Biochemist: The target is a DUF1828 domain-containing protein from Streptomyces: MPQQAGPASEGRASDADWEAPYYRVRAAGFQVLFLVEPDEAIEEVCNVDAEVHLADGSRWSSTIFTLAEVDRLMRSWEASGEAVSGQCFFCADGLIVRNPGIGSMVRVIAALVASGELDGVFRRIADPE

The starting binder is an antibody Fv: VH: EVQLVQSGAEVKKPGESLRISCKGSGYTFTDYFISWVRQMPGKGLEWMGRIYPSNSDTNYSPSFQGHVTLSADKSISTAYLQWSSLKASDTAIYYCARSPAKSLLPFDSWGQGTLVTVSS VL: DIQMTQSPSSLSASVGDRVTITCRASQSEYILVNWYQQKPGKAPKLLIYAADILQSGVPSRFSGRLSGTDFTLTISSLQPEDFATYYCQQVFYDPLTFGQGTKVEIK

Co-folded model of the target and the binder:
């Protein structure tokens, strides 16, 4: 399926583009790659795998959830029996954010990069040899 | 203590070359970008570009691309800003500033500035 | 390129006044802003980064806020040492760009 989402370029600068399977945002000194379904509205993303690539060549990963998405998942698991029947939520390298959308997630990531907290939140991806 | 110490003031004529320096101390030089910022007399701040001394990767502002060259010698913790042919409009104070490669955004330490005067 | 427009370009204020400086980005997407103070003959000094994070050693009377494309720097009670020129800087997209500056003078 050609992932020609309609013009889902709402508000984005020229530094964001699709390089399947990733939605890539290029910032000054780093970039963020989101594993987003091709027809998913980027302003509504609430559950996404992300990688941050820093200027020193290091790569970092996290799964990002909104608080609302965590609640939805736990309620779904009450019904299915997963995750101790929804009694808990845990995800290695998970980041919970308040607002949906790639834009708000990038802002949070940029702040974590700026504060030096990225390595306490994202997991380092092993460097290629 | 973190310090960025720049080379002294320069008086030059149009067409001359110049290289000014910014020496970092008190931190791991290769963990930081070095940016250069121009301030023309009585004017605001302009970002000229940056270098990552660890691998010599450079990014230039379009306004300065082709007019200046950024370089670094990490063995002596020093970054350089260089003109091959100065213009009178290059008269300004030039600052170096660092930003962390891993945390990237804040210019958290600045050099004292280098006054460059270009006049006939 | 993202243009940063500061307002006002200058203001006069008295010690103890609350001062607010606004910086507006020409584009709303993914904007992140630093704030600097510069005194005559001196290098700029970082006050706030990432829109609202106070740099270590900076007095708590300084604060930053983001609303849409508007970024504000507030000094809650102006002190004698705060008379200076203030610059915003967008730091998310290359080329990095500064606002034109806001000069805060003694009334």
């Amino acid at each position: 399926m050609p992932q020609q989402a309609g013009p889902a370029s709402e508000g984005r600068a020229s530094d964001a583009d699709w390089e399947a399977p990733y939605y890539r945002v290029r910032a000054a000194g780093f970039q963020v790659l989101f594993l987003v379904e091709p027809d998913e509205a980027i302003e509504e993303v609430c559950n996404v795998d992300a990688e941050v690539h820093l200027a020193d060549g290091s790569r970092w990963s996290s799964t990002i959830f909104t608080l609302a998405e965590v609640d939805r998942l736990m309620r779904s698991w009450e019904a299915s029996g997963e995750a101790v029947s929804g009694q808990c939520f845990f995800c290695a390298d998970g980041l919970i954010v308040r607002n949906p959308g790639i834009g708000s997630m990038v802002r949070v990531i940029a702040a974590l990069v700026a504060s030096g907290e990225l390595d306490g939140v994202f997991r380092r991806i092993a460097d290629p040899e | 203590e973190v310090q960025l110490v720049q080379s002294g003031a320069e008086v030059k004529k149009p067409g001359e070359s110049l290289r000014i320096s910014c020496k970092g101390s008190g931190y791991t030089f290769t963990d930081y970008f070095i940016s250069w910022v121009r301030q023309m007399p009585g004017k605001g701040l302009e970002w000229m570009g940056r270098i990552y001394p660890s691998n010599s990767d450079t990014n230039y502002s379009p306004s300065f691309q082709g007019h200046v060259t950024l370089s670094a010698d990490k063995s002596i913790s020093t970054a350089y800003l260089q003109w091959s042919s100065l213009k009178a409009s290059d008269t300004a104070i030039y600052y170096c500033a660092r930003s962390p490669a891993k945390s990237l955004l804040p210019f958290d330490s600045w050099g004292q500035g280098t006054l460059v005067t270009v006049s006939s | 390129d993202i243009q940063m427009t500061q307002s006002p370009s200058s203001l006069s204020a008295s010690v103890g006044d609350r001062v607010t400086i606004t910086c507006r980005a020409s584009q709303s997407e993914y904007i992140l802003v630093n704030w600097y103070q510069q005194k005559p003959g001196k290098a700029p000094k970082l006050l706030i980064y990432a829109a609202d994070i106070l740099q270590s050693g900076v007095p708590s009377r300084f604060s930053g806020r983001l609303s849409g494309t508007d970024f504000t720097l507030t000094i809650s009670s102006l002190q004698p040492e705060d008379f200076a020129t203030y610059y915003c800087q967008q730091v998310f997209y290359d080329p990095l760009t500064f606002g034109q500056g806001t000069k805060v003078e003694i009334k």

Where do they meet?

Structural biologist: Along a target helix carrying Val106, Arg107, Ala110 and Ala114, and the neighboring strands and loops around Ala28 and Ala55. All structures and binding effects here are computed, not measured. Target residues have no prefix; binder residues take H: or L: for the heavy or light chain, each numbered sequentially. Each mutant is compared with the working design, the best so far.

Biochemist: What does H:Leu104→Gln + L:Tyr49→Trp do?

Structural biologist: Predicted affinity falls sharply. The CDR-H3 leucine rests against Phe30 and the framework tyrosine against Ala114. The mutant has no reliable pose, so the effects of added polarity and added bulk remain unresolved.

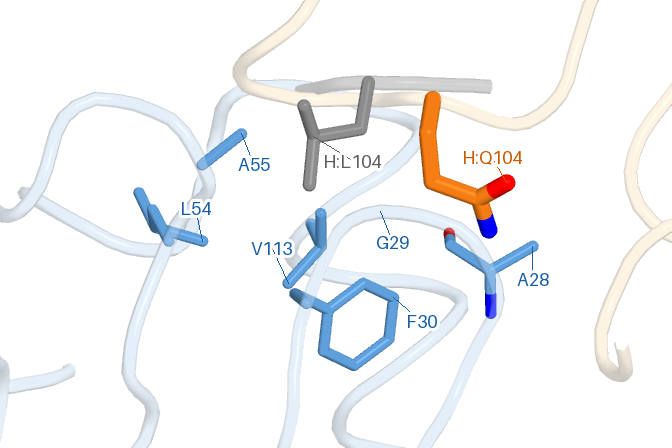
H:Leu104→Gln near Phe30 and Val113, with the old side chain gray, the new one orange and target residues blue. These views use one predicted model apiece and draw its polar contacts as dashes; the text counts only contacts that most of the models share.

Biochemist: And H:Arg50→Lys + L:Tyr30→Leu?

Structural biologist: A large predicted loss. The CDR-H2 arginine only grazes Ala28 and Gly29, whereas the CDR-L1 tyrosine covers Val25, Gly103 and Val106. Leucine may not replace that broad ring, though no dependable model shows this.

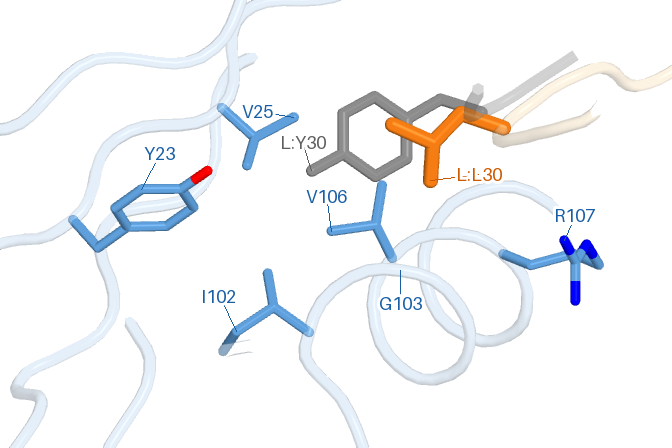
L:Tyr30→Leu beside Val25, Gly103 and Val106.

Biochemist: What about H:Tyr52→Phe + L:Phe92→Tyr?

Structural biologist: It ranks far lower and cannot be placed confidently. H:Tyr52 normally meets Ala55 and Asp56. L:Phe92, in CDR-L3, sits among Val25, Ala27, Phe30, Val106 and Ala110, where a hydroxyl could be costly to bury, but either mutation may be responsible.

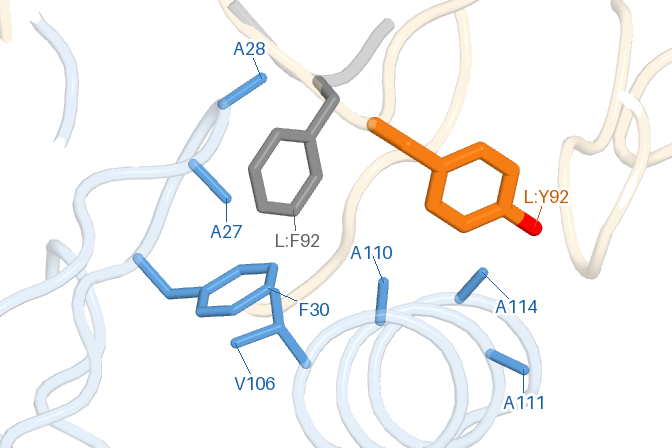
L:Phe92→Tyr among Ala27, Phe30, Val106 and Ala110.

Biochemist: How does H:Phe33→Tyr + L:Tyr30→His fare?

Structural biologist: It is predicted to be severely damaging. H:Phe33, in CDR-H1, lies against Gly29 and Ala55, and L:Tyr30 also covers nonpolar surface. Both replacements are more polar, a possible mismatch, although their placement is uncertain.

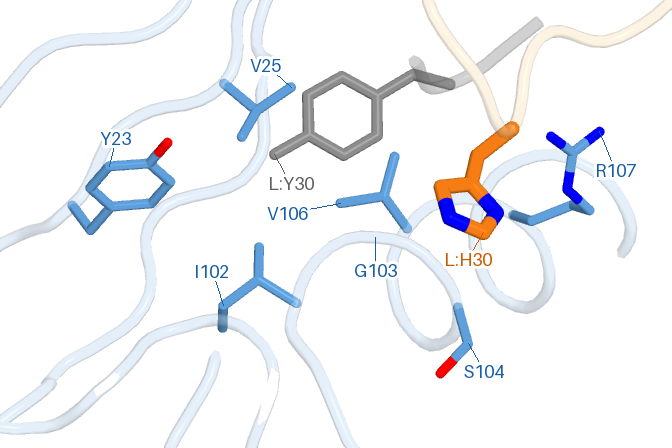
L:Tyr30→His laid onto the earlier pose, near Val25, Gly103 and Val106.

Biochemist: And L:Gln27→Ile + L:Tyr30→Met?

Structural biologist: Predicted affinity drops steeply, with no trustworthy pose. The glutamine merely brushes Ala13, so suspicion falls on losing the tyrosine ring from the helix, though none of these pairs isolates it.

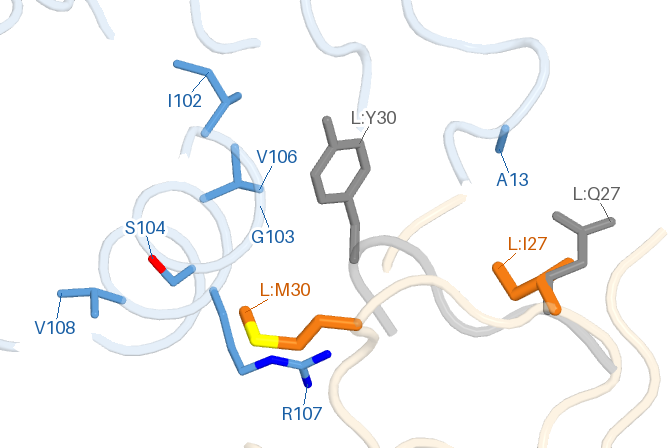
L:Gln27→Ile + L:Tyr30→Met laid onto the earlier pose, near Ala13, Gly103 and Val106.

Biochemist: What of H:Phe33→Tyr + H:Lys102→Gly?

Structural biologist: That is predicted to be deleterious. Glycine removes the CDR-H3 side chain lying on Leu54, and tyrosine adds a hydroxyl to the ring beside Ala55. The new contacts cannot be assigned.

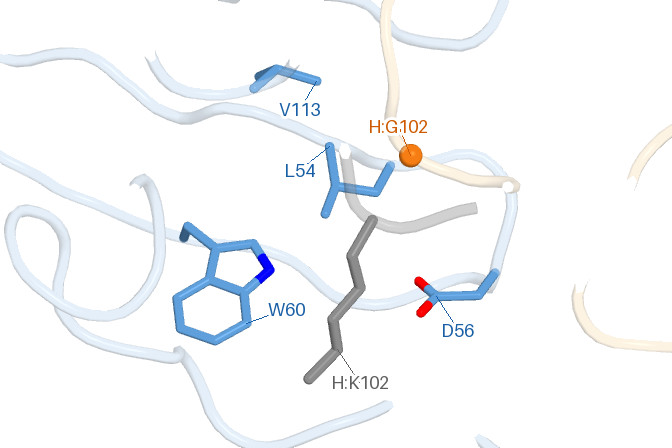
H:Lys102→Gly near Leu54 and Asp56.

Biochemist: And H:Lys102→Arg + H:Pro106→Ile?

Structural biologist: A predicted gain, and this becomes the working design. Arginine keeps the Leu54 contact and adds a salt bridge to Asp56, plausibly through its longer reach. Neither residue at H:106 touches the target consistently, although replacing proline could alter the loop. Nearby, H:Ser103 gains a hydrogen bond to the Val113 backbone.

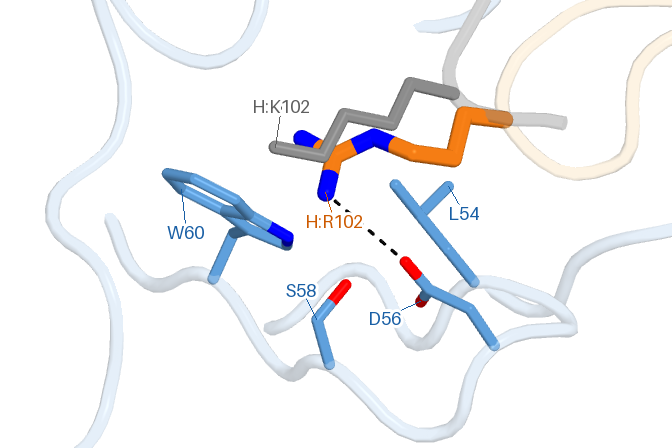
H:Lys102→Arg beside Leu54 and Asp56.

Biochemist: What happens with H:Ala101→Tyr + H:Arg102→Ile?

Structural biologist: It ranks lower. Tyrosine hydrogen-bonds to Asp56, where alanine hardly reaches the target. Isoleucine retains the Leu54 contact but loses the salt bridge, which the new bonding may not repay.

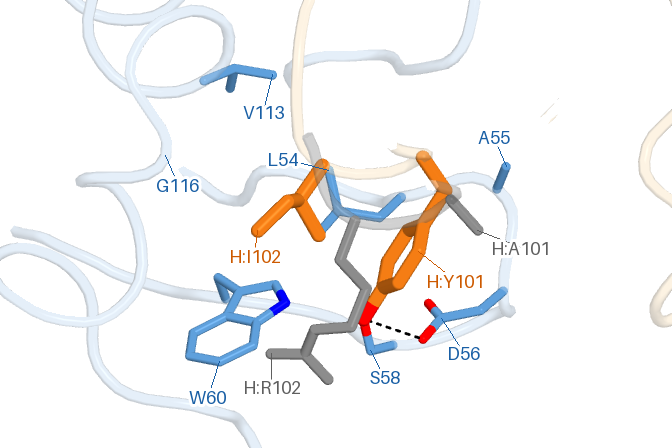
H:Ala101→Tyr + H:Arg102→Ile near Leu54, Ala55 and Asp56.

Biochemist: And H:Tyr52→Asp + L:Ala50→Gly?

Structural biologist: A heavy predicted loss, without a credible pose. Aspartate replaces a ring lying on Ala55 and Asp56 with a charge that Asp56 could repel. Glycine removes a faint CDR-L2 contact with Ala114.

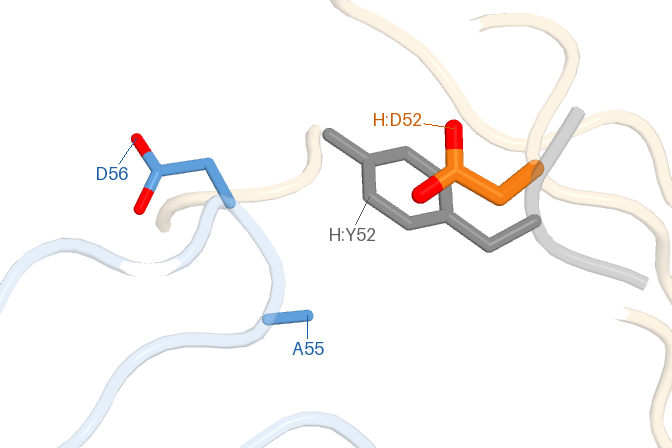
H:Tyr52→Asp beside Ala55 and Asp56.

Biochemist: How about H:Leu104→Gly + L:Ile31→Asp?

Structural biologist: Predicted affinity rises greatly, and both mutations are kept. Isoleucine only skims Arg107, while aspartate lies against it and forms a salt bridge. Glycine gives up leucine's packing on Phe30 and Ala114, so that packing appears dispensable here. Charge pairing is an attractive explanation, but a more flexible CDR-H3 could contribute.

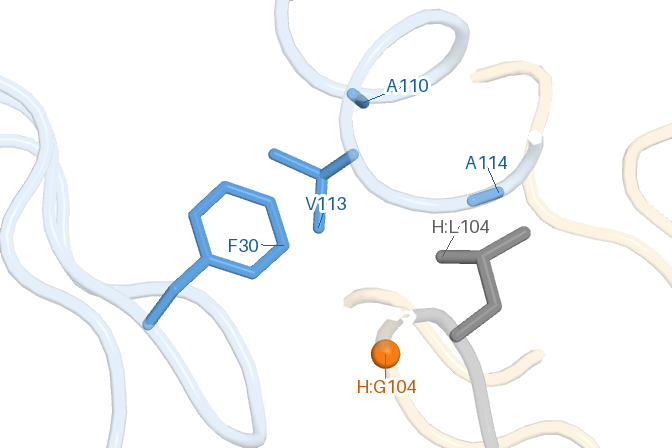
H:Leu104→Gly near Phe30, Val113 and Ala114.

Biochemist: And H:Pro100→Asp + L:Asp31→Ile?

Structural biologist: It is predicted to be strongly deleterious. Isoleucine trades the Arg107 salt bridge for a hydrogen bond through its own backbone, and the binder shifts position. H:100 makes no lasting contact either way, so any effect there is probably indirect.

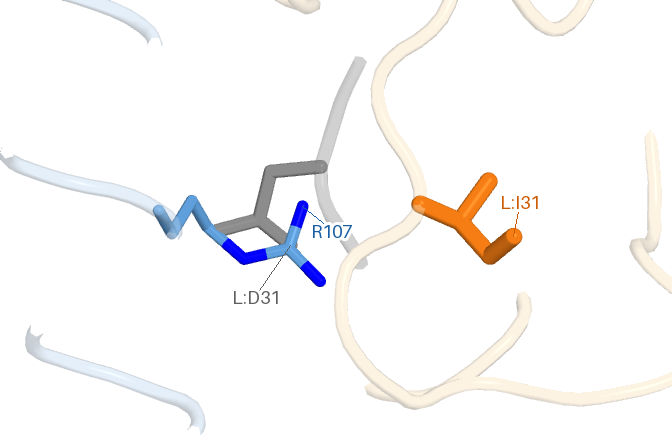
L:Asp31→Ile beside Arg107, with the old binder laid onto the new pose.

Biochemist: What does L:Asp31→Ile + L:Ile53→Arg give?

Structural biologist: Predicted affinity falls. In CDR-L2, arginine exchanges isoleucine's contact with Ser115 for a salt bridge to Glu117, but L:31 loses its bridge to Arg107. The new pair apparently fails to compensate.

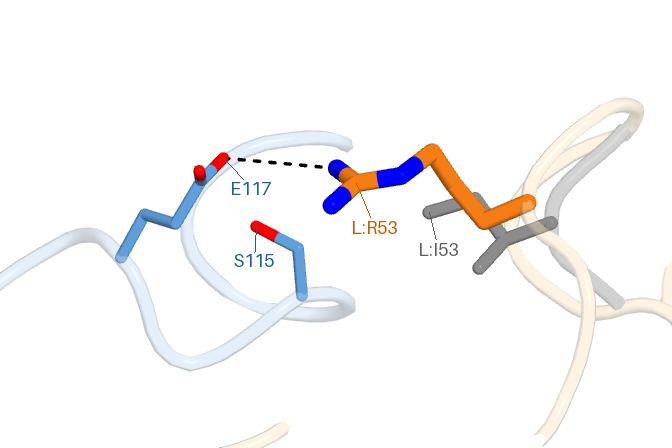
L:Ile53→Arg near Ser115 and Glu117.

Biochemist: And L:Glu29→Val + L:Ile53→Arg?

Structural biologist: This is predicted to be beneficial and becomes the working design. Arginine again pairs with Glu117, now with L:Asp31 retained, and H:Gly104 gains a backbone hydrogen bond with Val113. Valine loses glutamate's marginal contact with Arg107. Comparison with the preceding mutant suggests that having both bridges matters, although valine's share is unknown.

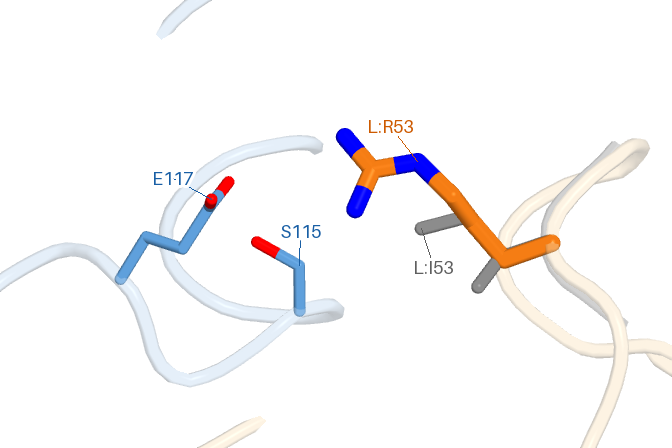
L:Ile53→Arg with Ser115 and Glu117.

Biochemist: What about H:Ala101→Phe + L:Tyr93→Leu?

Structural biologist: It ranks much lower. Both positions go from glancing contact to real packing, phenylalanine on Leu54, Ala55 and Asp56, leucine on Asp15 and Ala27. But the binder moves, losing the H:Gly104 hydrogen bond and the packing of L:Tyr30 on Val106 and L:Asp31 on Arg107. The new contacts seem to come at the helix's expense.

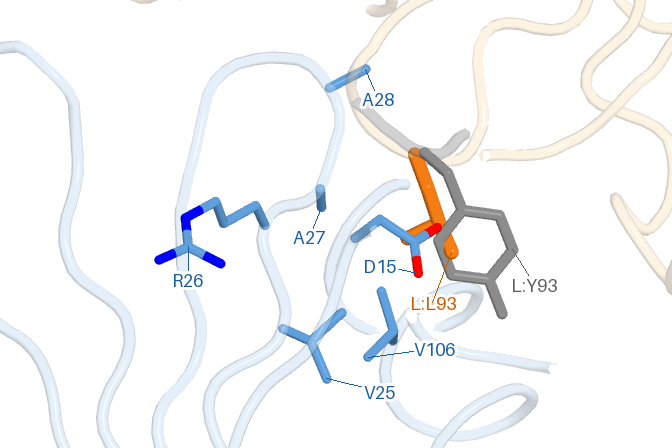
L:Tyr93→Leu near Asp15 and Ala27, with the old binder laid onto the new pose.

Biochemist: And L:Asp31→Glu + L:Ala50→Ile?

Structural biologist: A predicted loss. Glutamate preserves the Arg107 bridge, and isoleucine presses on Ala114 and Ser115, where alanine makes little contact. However, L:Arg53 loses its bridge to Glu117, perhaps because of the added bulk nearby.

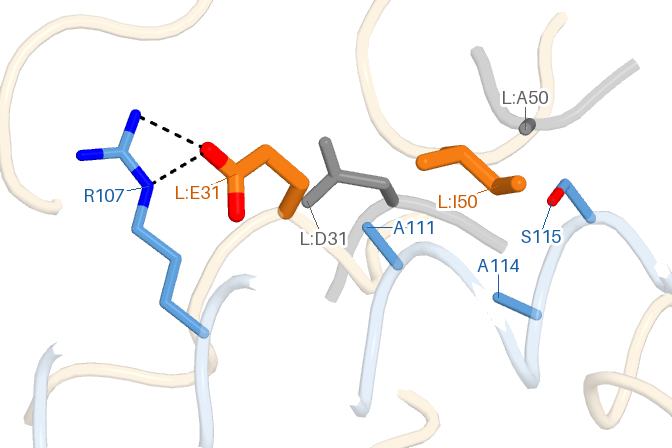
L:Asp31→Glu + L:Ala50→Ile beside Arg107, Ala114 and Ser115.

Biochemist: How does H:Ser103→Val + L:Arg53→Tyr do?

Structural biologist: It is predicted to be highly damaging. Valine settles against Ala114 and Gly116, replacing serine's light touch, and tyrosine meets Ser115 but cannot form the Glu117 salt bridge. Extra packing again seems a poor substitute for that charge pair.

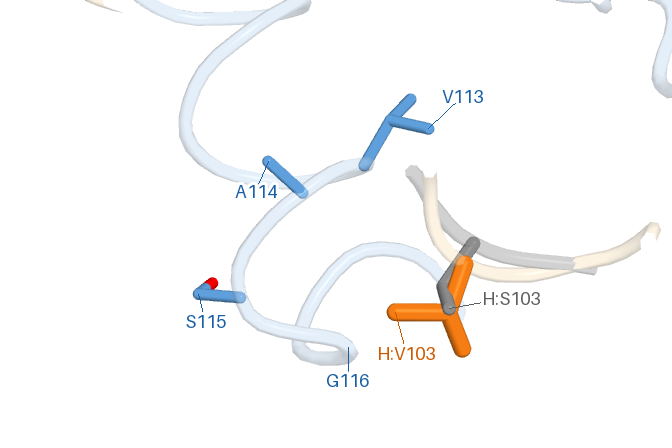
H:Ser103→Val near Val113, Ala114 and Gly116.

Biochemist: Which design is best overall?

Structural biologist: The one carrying H:Lys102→Arg + H:Leu104→Gly + H:Pro106→Ile + L:Glu29→Val + L:Ile31→Asp + L:Ile53→Arg. It ranks far above the start, with a confidently predicted interface: VH: EVQLVQSGAEVKKPGESLRISCKGSGYTFTDYFISWVRQMPGKGLEWMGRIYPSNSDTNYSPSFQGHVTLSADKSISTAYLQWSSLKASDTAIYYCARSPARSGLIFDSWGQGTLVTVSS VL: DIQMTQSPSSLSASVGDRVTITCRASQSVYDLVNWYQQKPGKAPKLLIYAADRLQSGVPSRFSGRLSGTDFTLTISSLQPEDFATYYCQQVFYDPLTFGQGTKVEIK

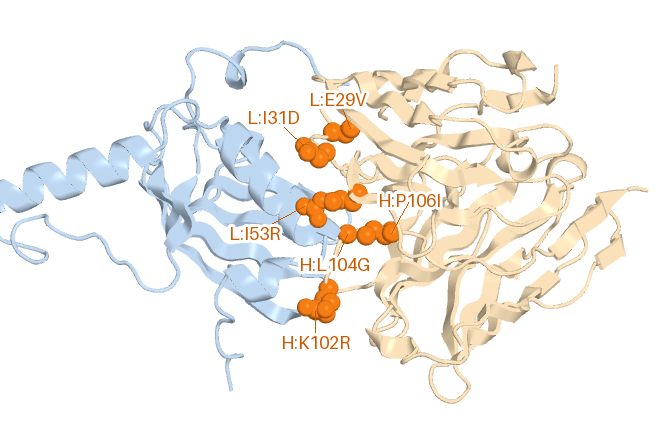
The final complex, with the target pale blue, the binder pale orange and side chains that differ from the start as orange spheres.

Biochemist: So what does this target want from a binder?

Structural biologist: The predictions favor a nonpolar center flanked by complementary charges. L:Phe92 covers Ala27, Val106 and Ala110 while its backbone bonds to Ala28; L:Tyr30 lies on Val106 and Arg107, and L:Leu32 on Ala110 and Ala114. On either side, aspartate at L:31 pairs with Arg107 and arginine at L:53 with Glu117.

In the heavy chain, they favor the rings of H:Phe33 and H:Tyr52 against Ala55 and Asp56, and glycine at H:104, bonded to the Val113 backbone. H:Arg102 rests on Leu54, though its Asp56 bridge is absent from the final model.

They disfavor replacing those aromatic residues, even conservatively, sacrificing either light-chain salt bridge, or adding packing that disturbs the helix contacts. Because the mutations come in pairs, each single-position preference remains an inference.